Mutations at the antibody interface with a histidine triad nucleotide-binding protein

The target is the histidine triad nucleotide-binding protein from Candidatus Terrybacteria, possibly one domain of it: MACLFCRIARKETDTEIIAEVSEAVAFRDIQPKAPIHILIVPRRHLSSLADTTARDRELLGTLLDFSREVAASLGLQDRGYKVAINVGRGGGQVIEHLHLHLLGGWQQGPGTLDV
The starting design is an antibody Fv, with residues numbered sequentially along each chain: VH: DVQLQESGPSLVKPSQTLSLTCSVTGDSVSSDIWSWIRKFPGNRLEYMGYVALRRLKYYNPSLKSRISITRDTSKNQYYLDLNSVTTEDTATYYCANQPLDYWGQGTLVTVSA VL: DIVLTQSPATLSVTPGNSVSLSCRASQSIYDFLHWYQQKSHESPRLLIKYASERESGIPSRFSGSGSGTDFTLSINSVETEDFGMYFCQQSYSIPFTFGGGTKLEIK

Backbone model:
């Protein structure tokens, strides 16, 4: 019942949504690993990237495109940024709702990054 | 050579909608993020919001229920609509790209009965 | 909202002398601080982005420094065309906010 990211996407929490499109929301990570650390989350519940199918192709494209727009809105277009997806326990995924990490704002790049 | 030019009325009555147009040359309105900023008497600047590359928009919460920013790619223009204005909305209005390195010349809008 | 406090409000200087303008943020904004000049009857002009990166076409007498909460715009050997208003602006958090400005005027 109570997937945290589903609740955030439905605006049932106090989390500030900094950007949204019909398919997804963007909000700041509570424990940021970069000067800018945004989570890009589809409104529809998918447990991980591994659980997607060919029917999800348009959604996945939309998530990446939305990430690009959010990065541009935060001034990261020229400085650069990283988009990362943790898949499963072995990839460091903690919340079982598909999400992308948008990271940036470093002066000299990310160095070693553990999201 | 990106250039931006504001146009619209210089006088608006209270309770009406302030409507401004920004004409963009040297770039496509669909290829960047486009903002509105205003400067009040006394030199206070306020970021009003933007319209982004596809459907992403942002409106300052102080204006959220009153503001709308839209674009028309066929005319290479984007627009500001500010509803229910009061004399406190008297300001010079600027259009600009993000990250705010190209600005229009600004247009003074006075809200007066 | 992140508050940017600029000081001094007015700075009087004889051309040829150097000055420093201060901007302090109410919380850390890393280096997401930008400086603008606005002369009478003109639009704001970007001088420095990301605290220290001079915009193309800006004279080398302008420089910026700082990170976190404390930022400085320095003008070496002020010229007569430099008089006007100077604003800082943060792009770390939406809504973007501006400082109240420093007026640079001839002494």
């Amino acid at each position: 019942m109570a997937c945290l990211f589903c609740r955030i996407a439905r605006k049932e929490t106090d989390t500030e949504i900094i950007a949204e499109v019909s398919e997804a929301v963007a909000f700041r990570d509570i424990q940021p690993k970069a000067p800018i650390h945004i989570l890009i989350v589809p409104r529809r519940h998918l447990s991980s990237l591994a659980d997607t199918t060919a029917r999800d192709r348009e959604l996945l494209g939309t998530l990446l495109d939305f990430s690009r727009e959010v990065a541009a809105s935060l001034g990261l277009q020229d400085r650069g940024y990283k988009v990362a997806i943790n898949v499963g326990r072995g990839g460091g995924q903690v919340i079982e709702h598909l999400h992308l990490h948008l990271l940036g704002g470093w002066q000299q790049g990310p160095g070693t990054l553990d999201v | 050579d990106v250039q931006l030019q504001e146009s619209g009325p210089s006088l608006v009555k209270p309770s009406q909608t302030l409507s401004l147009t920004c004409s963009v040359t040297g770039d496509s309105v669909s290829s960047d993020i486009w903002s509105w900023i205003r400067k009040f008497p006394g030199n206070r600047l306020e970021y009003m919001g933007y319209v982004a590359l596809r459907r992403l928009k942002y409106y300052n919460p102080s204006l959220k229920s009153r503001i709308s920013i839209t674009r028309d790619t066929s005319k290479n223009q984007y627009y500001l609509d500010l509803n229910s204005v009061t004399t406190e909305d008297t300001a010079t209005y600027y259009c600009a790209n993000q990250p705010l390195d190209y600005w229009g010349q600004g247009t003074l809008v006075t809200v007066s009965a | 909202d992140i508050v940017l406090t600029q000081s001094p409000a007015t700075l009087s200087v004889t051309p040829g002398n150097s000055v420093s303008l201060s901007c302090r943020a109410s919380q850390s904004i890393y280096d997401f601080l930008h400086w603008y000049q606005q002369k009478s009857h003109e639009s704001p002009r970007l001088l420095i982005k990301y605290a220290s990166e001079r915009e193309s076409g800006i004279p080398s007498r302008f420089s910026g420094s700082g990170s976190g909460t404390d930022f400085t715009l320095s003008i070496n050997s002020v010229e007569t065309e430099d008089f006007g208003m100077y604003f800082c602006q943060q792009s770390y958090s939406i809504p973007f906010t501006f400082g109240g400005g420093t007026k640079l005027e001839i002494k």

Both the structures and the outcomes below were computed, by predicting each complex and scoring its interface; nothing was measured.

The light-chain mutation F32W, made on the starting design, gave a candidate much less likely to bind, by the model. F32 sits in CDR-L1, where it packed against the target's I36, L76 and G105, a largely nonpolar patch. With tryptophan there, the model no longer placed the antibody on the target with any confidence, so no new contacts can be read. Tryptophan is larger than phenylalanine, and the likeliest problem is that the patch had no room for it. The starting design remained the reference.

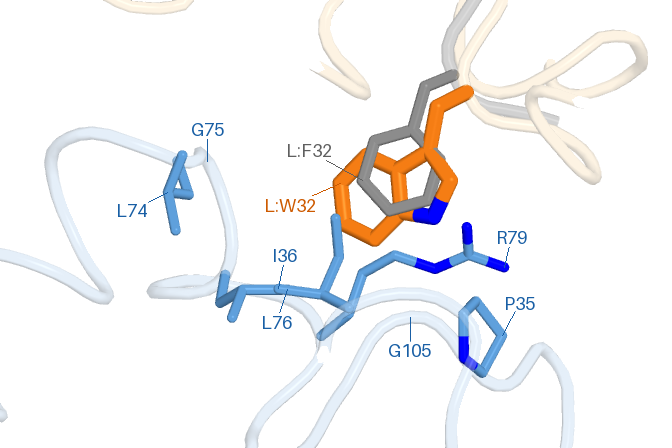
Light-chain F32W, with the old side chain in gray, the new one in orange and target residues including I36, L76 and G105 in blue. Here and below, any dashes link polar atoms that lie close in one sampled model; the text goes by what most predictions agree on, which may be fewer bonds.

Next to it in CDR-L1, light D31 was changed to glutamine. This D31Q candidate was also predicted to be much less likely to bind. The aspartate had formed a salt bridge with the target's R79 and a hydrogen bond with Q107. Glutamine is polar but uncharged, so it cannot replace the salt bridge, and that loss probably mattered. The predicted complex became too uncertain to show what glutamine did instead. The reference did not change.

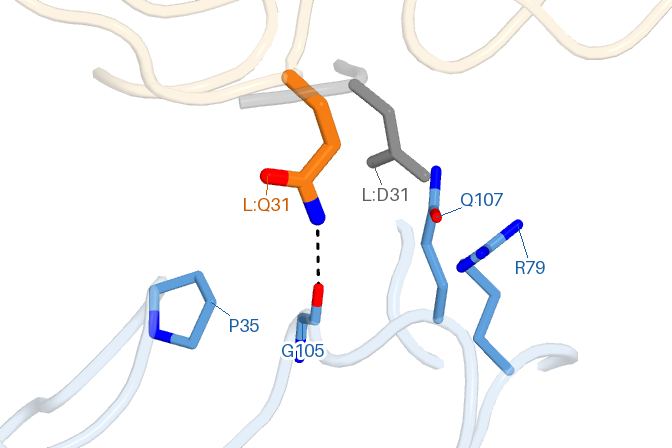
Light-chain D31Q, shown with target residues P35, R79, G105 and Q107.

On the heavy chain, L53M in CDR-H2 produced a candidate more likely to bind, by the model, and it became the new reference. L53 had packed only on the target's E69. M53 reached along the same helix to R68, E69 and A72, and its backbone formed a hydrogen bond with E69. Nearby, heavy R55 and L56 also gained backbone hydrogen bonds to E69, and R55 packed on V21. Methionine's long, flexible, nonpolar side chain may suit this helical surface better than leucine's shorter, branched one.

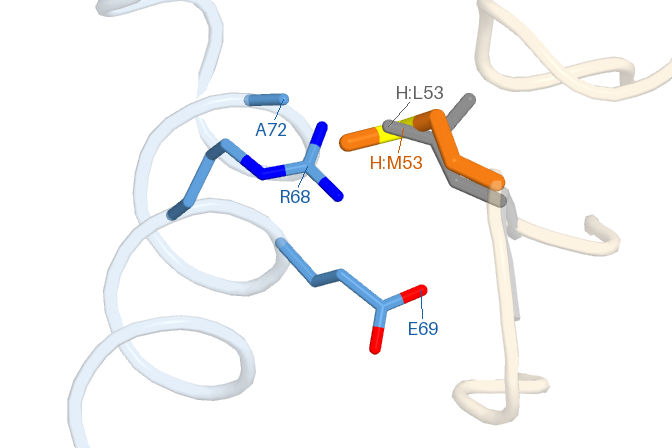
Heavy-chain L53M, shown with target residues R68, E69 and A72.

With M53 in place, light Y92F in CDR-L3 left the predicted likelihood of binding about the same, so the mutation was not carried forward. Y92 packed on the target's R28 and I36, bonded to R28 through its backbone, and used its side chain to hydrogen-bond the backbone of P35. Phenylalanine lacks the hydroxyl and lost the bond to P35, but kept the backbone bond and the packing on I36. The aromatic ring therefore seems to count for more here than the hydroxyl.

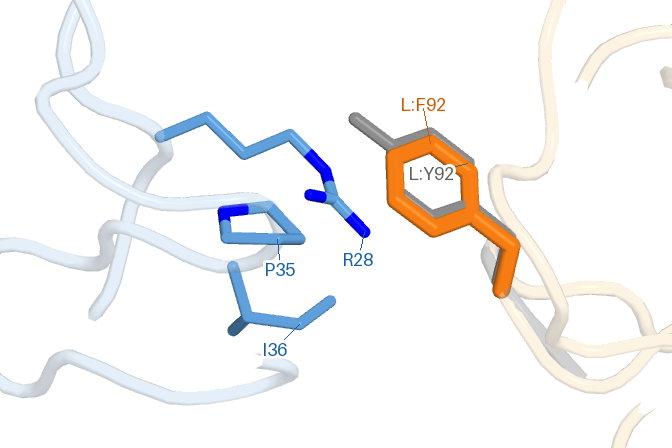
Light-chain Y92F, shown with target residues R28, P35 and I36.

Heavy Y50L, in CDR-H2, made a candidate less likely to bind, by the model. In the reference, Y50 packed on the target's S73 and hydrogen-bonded to it. Leucine kept only a marginal contact with that serine. It has neither an aromatic ring nor a polar group, which plausibly explains the weaker prediction. Tyrosine stayed.

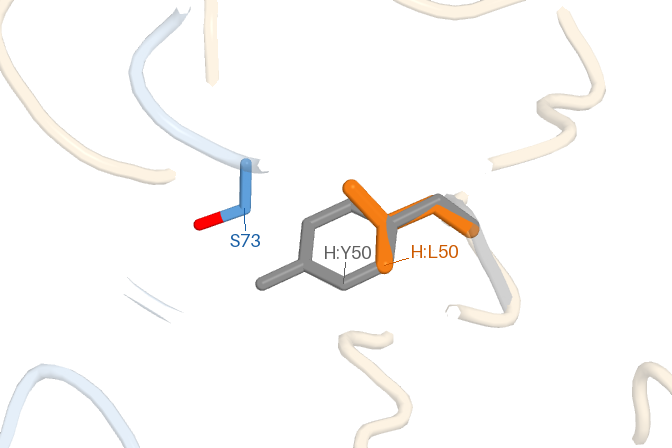
Heavy-chain Y50L, shown with target residue S73.

Light position 92 was then tried as leucine. The Y92L candidate came out less likely to bind than the reference, by the model. L92 still packed on the target's I36, but the hydrogen bonds to R28 and P35 were gone, along with the packing on R28. On the heavy chain, R55 and L56 lost their backbone bonds to E69, although L56 gained packing on F66. Since phenylalanine had held about level here, the missing aromatic ring is a reasonable suspect. The reference kept Y92.

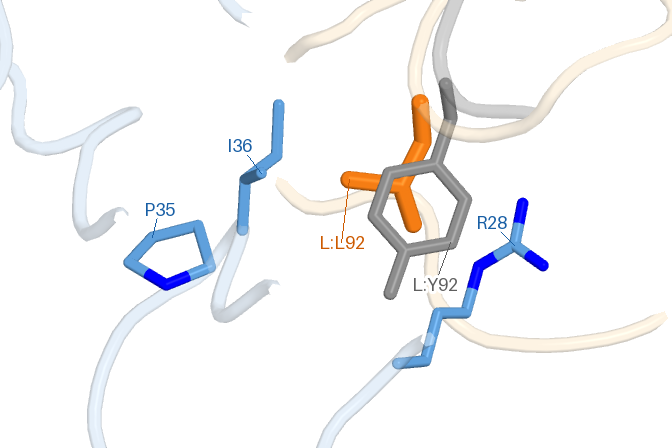
Light-chain Y92L, shown with target residues R28, P35 and I36.

At light position 32, the mutation F32Y gave a candidate much less likely to bind, by the model. Tyrosine differs from phenylalanine by a single hydroxyl, yet the antibody's predicted position on the target became unreliable. F32 had been packed against I36, L76 and G105, and a polar group probably fits poorly in such nonpolar surroundings. Without a dependable structure, that remains a guess. F32 was retained.

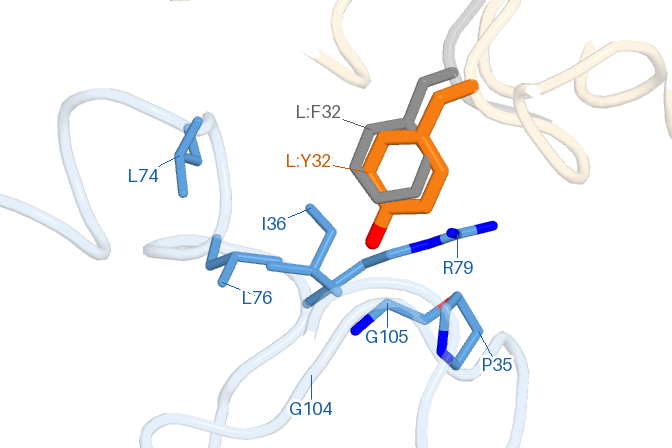
Light-chain F32Y, shown with target residues including I36, L76, G104 and G105.

Heavy I33F, in CDR-H1, was predicted to make binding less likely. Both isoleucine and phenylalanine packed on the target's A72 and S73, so the direct contacts looked alike. The differences lay nearby in CDR-H2: Y50 lost its hydrogen bond to S73, M53 its packing on E69, and R55 its backbone bond to E69, while R54 gained packing on E69. The bulkier ring may have pushed these neighbors out of place. I33 stayed in the reference.

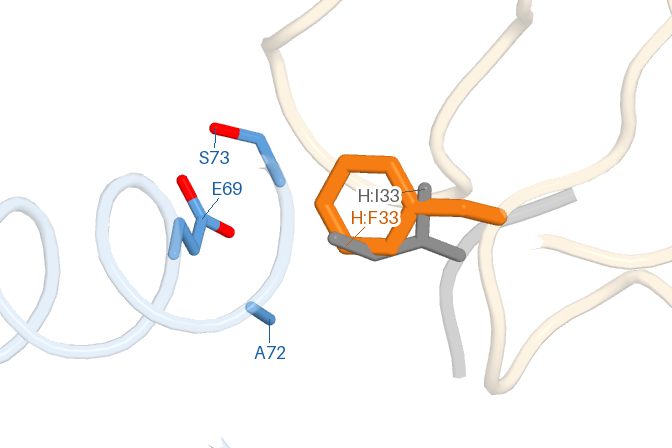
Heavy-chain I33F, shown with target residues E69, A72 and S73.

Light Y92R made the candidate much less likely to bind, by the model. Arginine could still hydrogen-bond the backbone of P35, but it put a positive charge close to the target's own R28. The tyrosine's packing on R28 and I36 disappeared, as did its backbone bond to R28. Heavy R55 and L56 also lost contacts with the target, including their backbone bonds to E69. Repulsion between like charges is a probable contributor, and Y92 was kept.

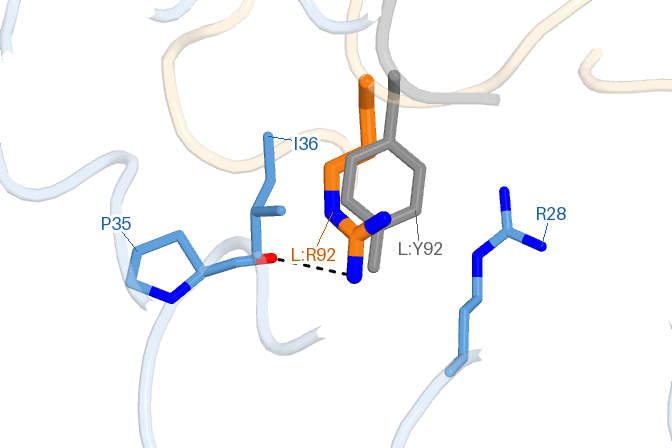
Light-chain Y92R, shown with target residues R28, P35 and I36.

Another CDR-L3 mutation, light F96Y, yielded a candidate that the model rated less likely to bind. F96 had only slight contact with the target's S73 and L74. Tyrosine added a side-chain hydrogen bond to the backbone of S73, which might have been expected to help. The contacts do not explain why the prediction went the other way. The reference was unchanged.

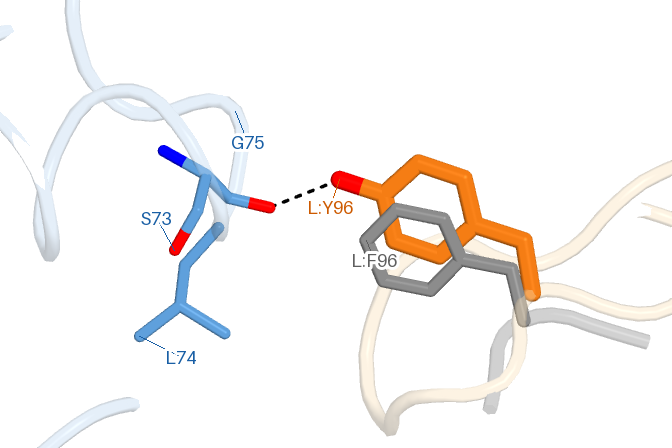
Light-chain F96Y, shown with target residues S73, L74 and G75.

Heavy R55N, in CDR-H2, was predicted to be much less likely to bind. R55 was among the best-connected residues in the reference: it formed a salt bridge with the target's E23, hydrogen bonds with S22 and, through its backbone, E69, and packed on V21. N55 held no steady contact with the target, and neighboring L56 lost its backbone bond to E69 and its packing on V70. Asparagine is shorter and uncharged, so it could not take over the arginine's salt bridge. The arginine was retained.

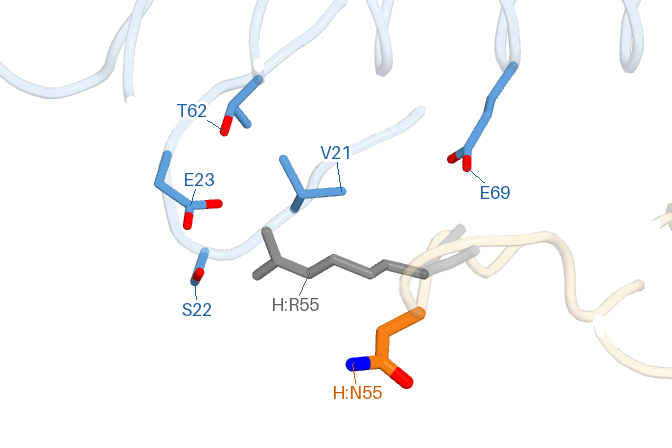
Heavy-chain R55N, shown with target residues V21, S22, E23, T62 and E69.

Heavy I33Q brought a much lower predicted likelihood of binding. Isoleucine had packed on the target's A72 and S73, whereas the glutamine candidate had no dependable placement on the target at all. A polar side chain probably makes a poor substitute for a greasy one against A72. The reference still carried I33.

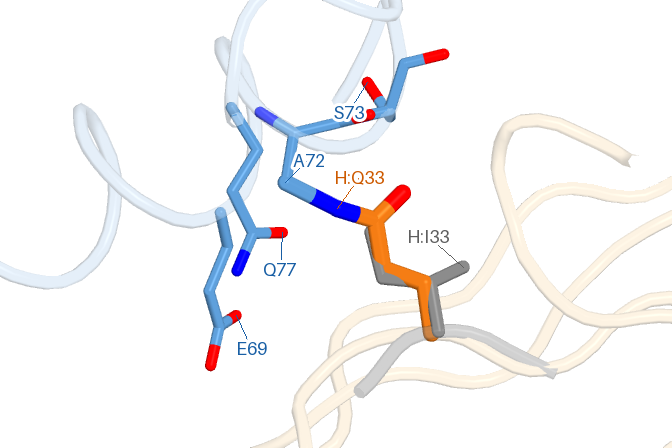
Heavy-chain I33Q, shown with target residues E69, A72, S73 and Q77.

Heavy R54S, also in CDR-H2, gave a candidate less likely to bind, by the model. R54 had packed on the target's D65 and formed a salt bridge with it, while its backbone bonded to E69. Serine kept that backbone bond and added another hydrogen bond to E69, but it is too short and carries no charge to pair with D65. Y50 and R55 lost contacts as well. Losing the salt bridge is the simplest explanation, and R54 stayed.

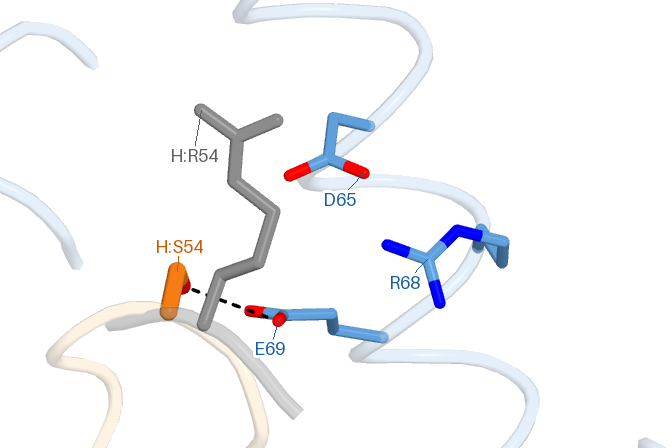
Heavy-chain R54S, shown with target residues D65, R68 and E69.

At light position 32 once more, F32L gave a candidate more likely to bind, by the model, and it became the reference. Leucine kept the packing on the target's I36 but gave up the contacts with L76 and G105. Elsewhere, light K49 formed a salt bridge with D78, light E53 formed one with R79, and heavy Q98 packed on S73. Against that, heavy Y50 lost its bond to S73, and R55 and L56 their backbone bonds to E69. The smaller, wholly nonpolar leucine may have let the light chain settle closer to those charged residues.

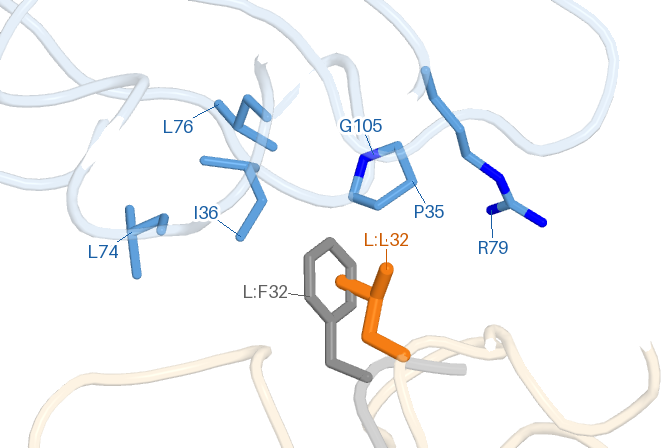
Light-chain F32L, shown with target residues including I36, L76, R79 and G105.

With L32 now in the reference, heavy A52H in CDR-H2 made a candidate much less likely to bind, by the model. A52 had only grazed the target's E69. Histidine packed on that residue more fully, but neighboring M53 lost its packing on R68 and E69 and its backbone bond to E69. The larger side chain seems to have gained its contact at the expense of M53. Alanine was kept.

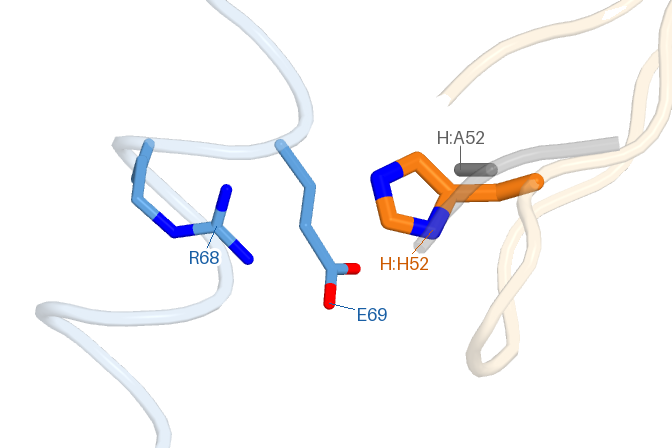
Heavy-chain A52H, shown with target residues R68 and E69.

Heavy I33V was predicted to be more likely to bind, and this candidate became the reference. Valine packed on the same two target residues as isoleucine, A72 and S73. Around it, M53 gained packing on A72, and the backbone bonds from R55 and L56 to E69 were present again. Valine is slightly smaller and equally nonpolar, which may have given the neighboring CDR-H2 loop a little more room.

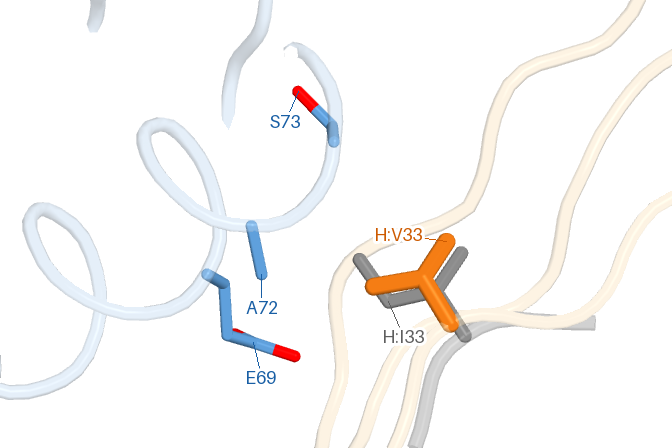
Heavy-chain I33V, shown with target residues E69, A72 and S73.

At the same position, V33R turned out much less likely to bind, by the model. Where valine had packed on A72 and S73, arginine left the predicted complex without a trustworthy arrangement. A long, charged side chain is probably both too big and too polar for this spot. V33 remained.

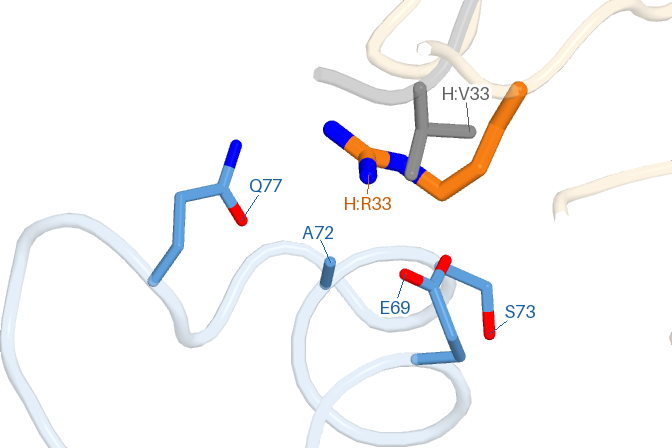
Heavy-chain V33R, shown with target residues E69, A72, S73 and Q77.

Heavy M53F gave a candidate less likely to bind than the reference, by the model. Phenylalanine still packed on the target's R68, E69 and A72, but the backbone bond from position 53 to E69 was lost. So were A52's packing on E69 and R54's packing on D65 and backbone bond to E69. The rigid ring may not fit along the helix as easily as methionine does. M53 was kept.

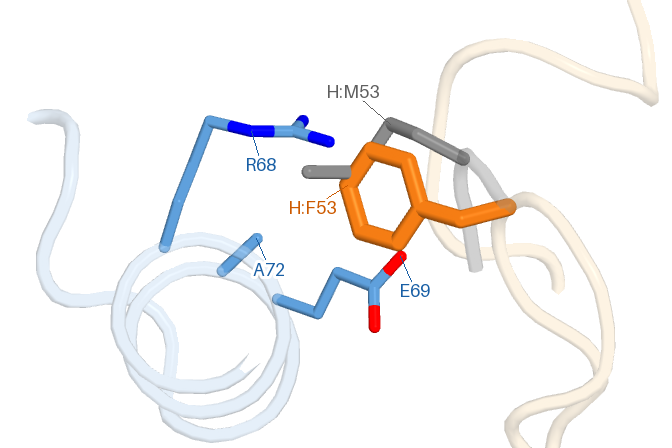
Heavy-chain M53F, shown with target residues R68, E69 and A72.

The best design overall therefore carried heavy I33V and L53M and light F32L, and was predicted to be much more likely to bind than the starting design: VH: DVQLQESGPSLVKPSQTLSLTCSVTGDSVSSDVWSWIRKFPGNRLEYMGYVAMRRLKYYNPSLKSRISITRDTSKNQYYLDLNSVTTEDTATYYCANQPLDYWGQGTLVTVSA VL: DIVLTQSPATLSVTPGNSVSLSCRASQSIYDLLHWYQQKSHESPRLLIKYASERESGIPSRFSGSGSGTDFTLSINSVETEDFGMYFCQQSYSIPFTFGGGTKLEIK

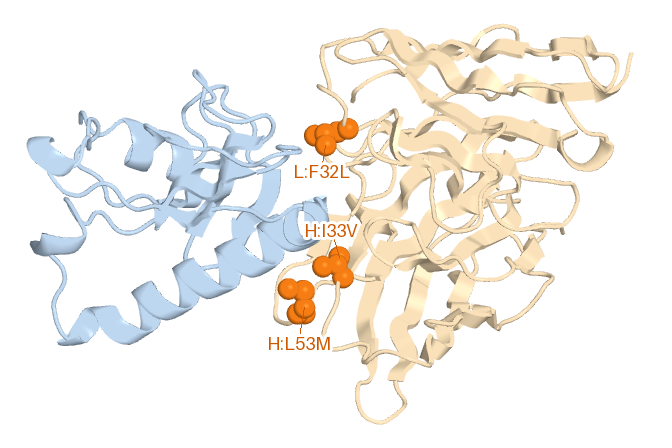
The whole final complex, with the target in pale blue, the binder in pale orange and the side chains that differ from the start as orange spheres.

For this target, the predictions favor a heavy chain that lies along the helix containing D65, E69 and A72. Position 33 wants a compact, nonpolar side chain: valine did better than isoleucine, phenylalanine did worse, and glutamine and arginine did far worse. Position 53 favors methionine over both leucine and phenylalanine, and position 52 should stay small, since histidine there cost M53 its contacts. Arginines at 54 and 55 are worth keeping, as they can pair with the acidic D65 and E23. Tyrosine at 50 was preferred to leucine, although its hydrogen bond to S73 is absent from the final design, so that bond does not seem essential.

On the light chain, position 31 calls for a negative charge opposite R79. Position 32 favors leucine; phenylalanine was tolerated, but tryptophan and tyrosine were strongly disfavored. Position 92 wants an aromatic ring, with or without a hydroxyl, and above all no positive charge beside R28. Phenylalanine at 96 was preferred to tyrosine for reasons the contacts leave unclear. In general, the predictions advise against bulk or polarity at the tightly packed positions 32 and 33, and against giving up the charged pairs around them. They also suggest judging a mutation by its neighbors' contacts as well as its own, because several candidates kept or gained a contact at the mutated residue and still fared worse.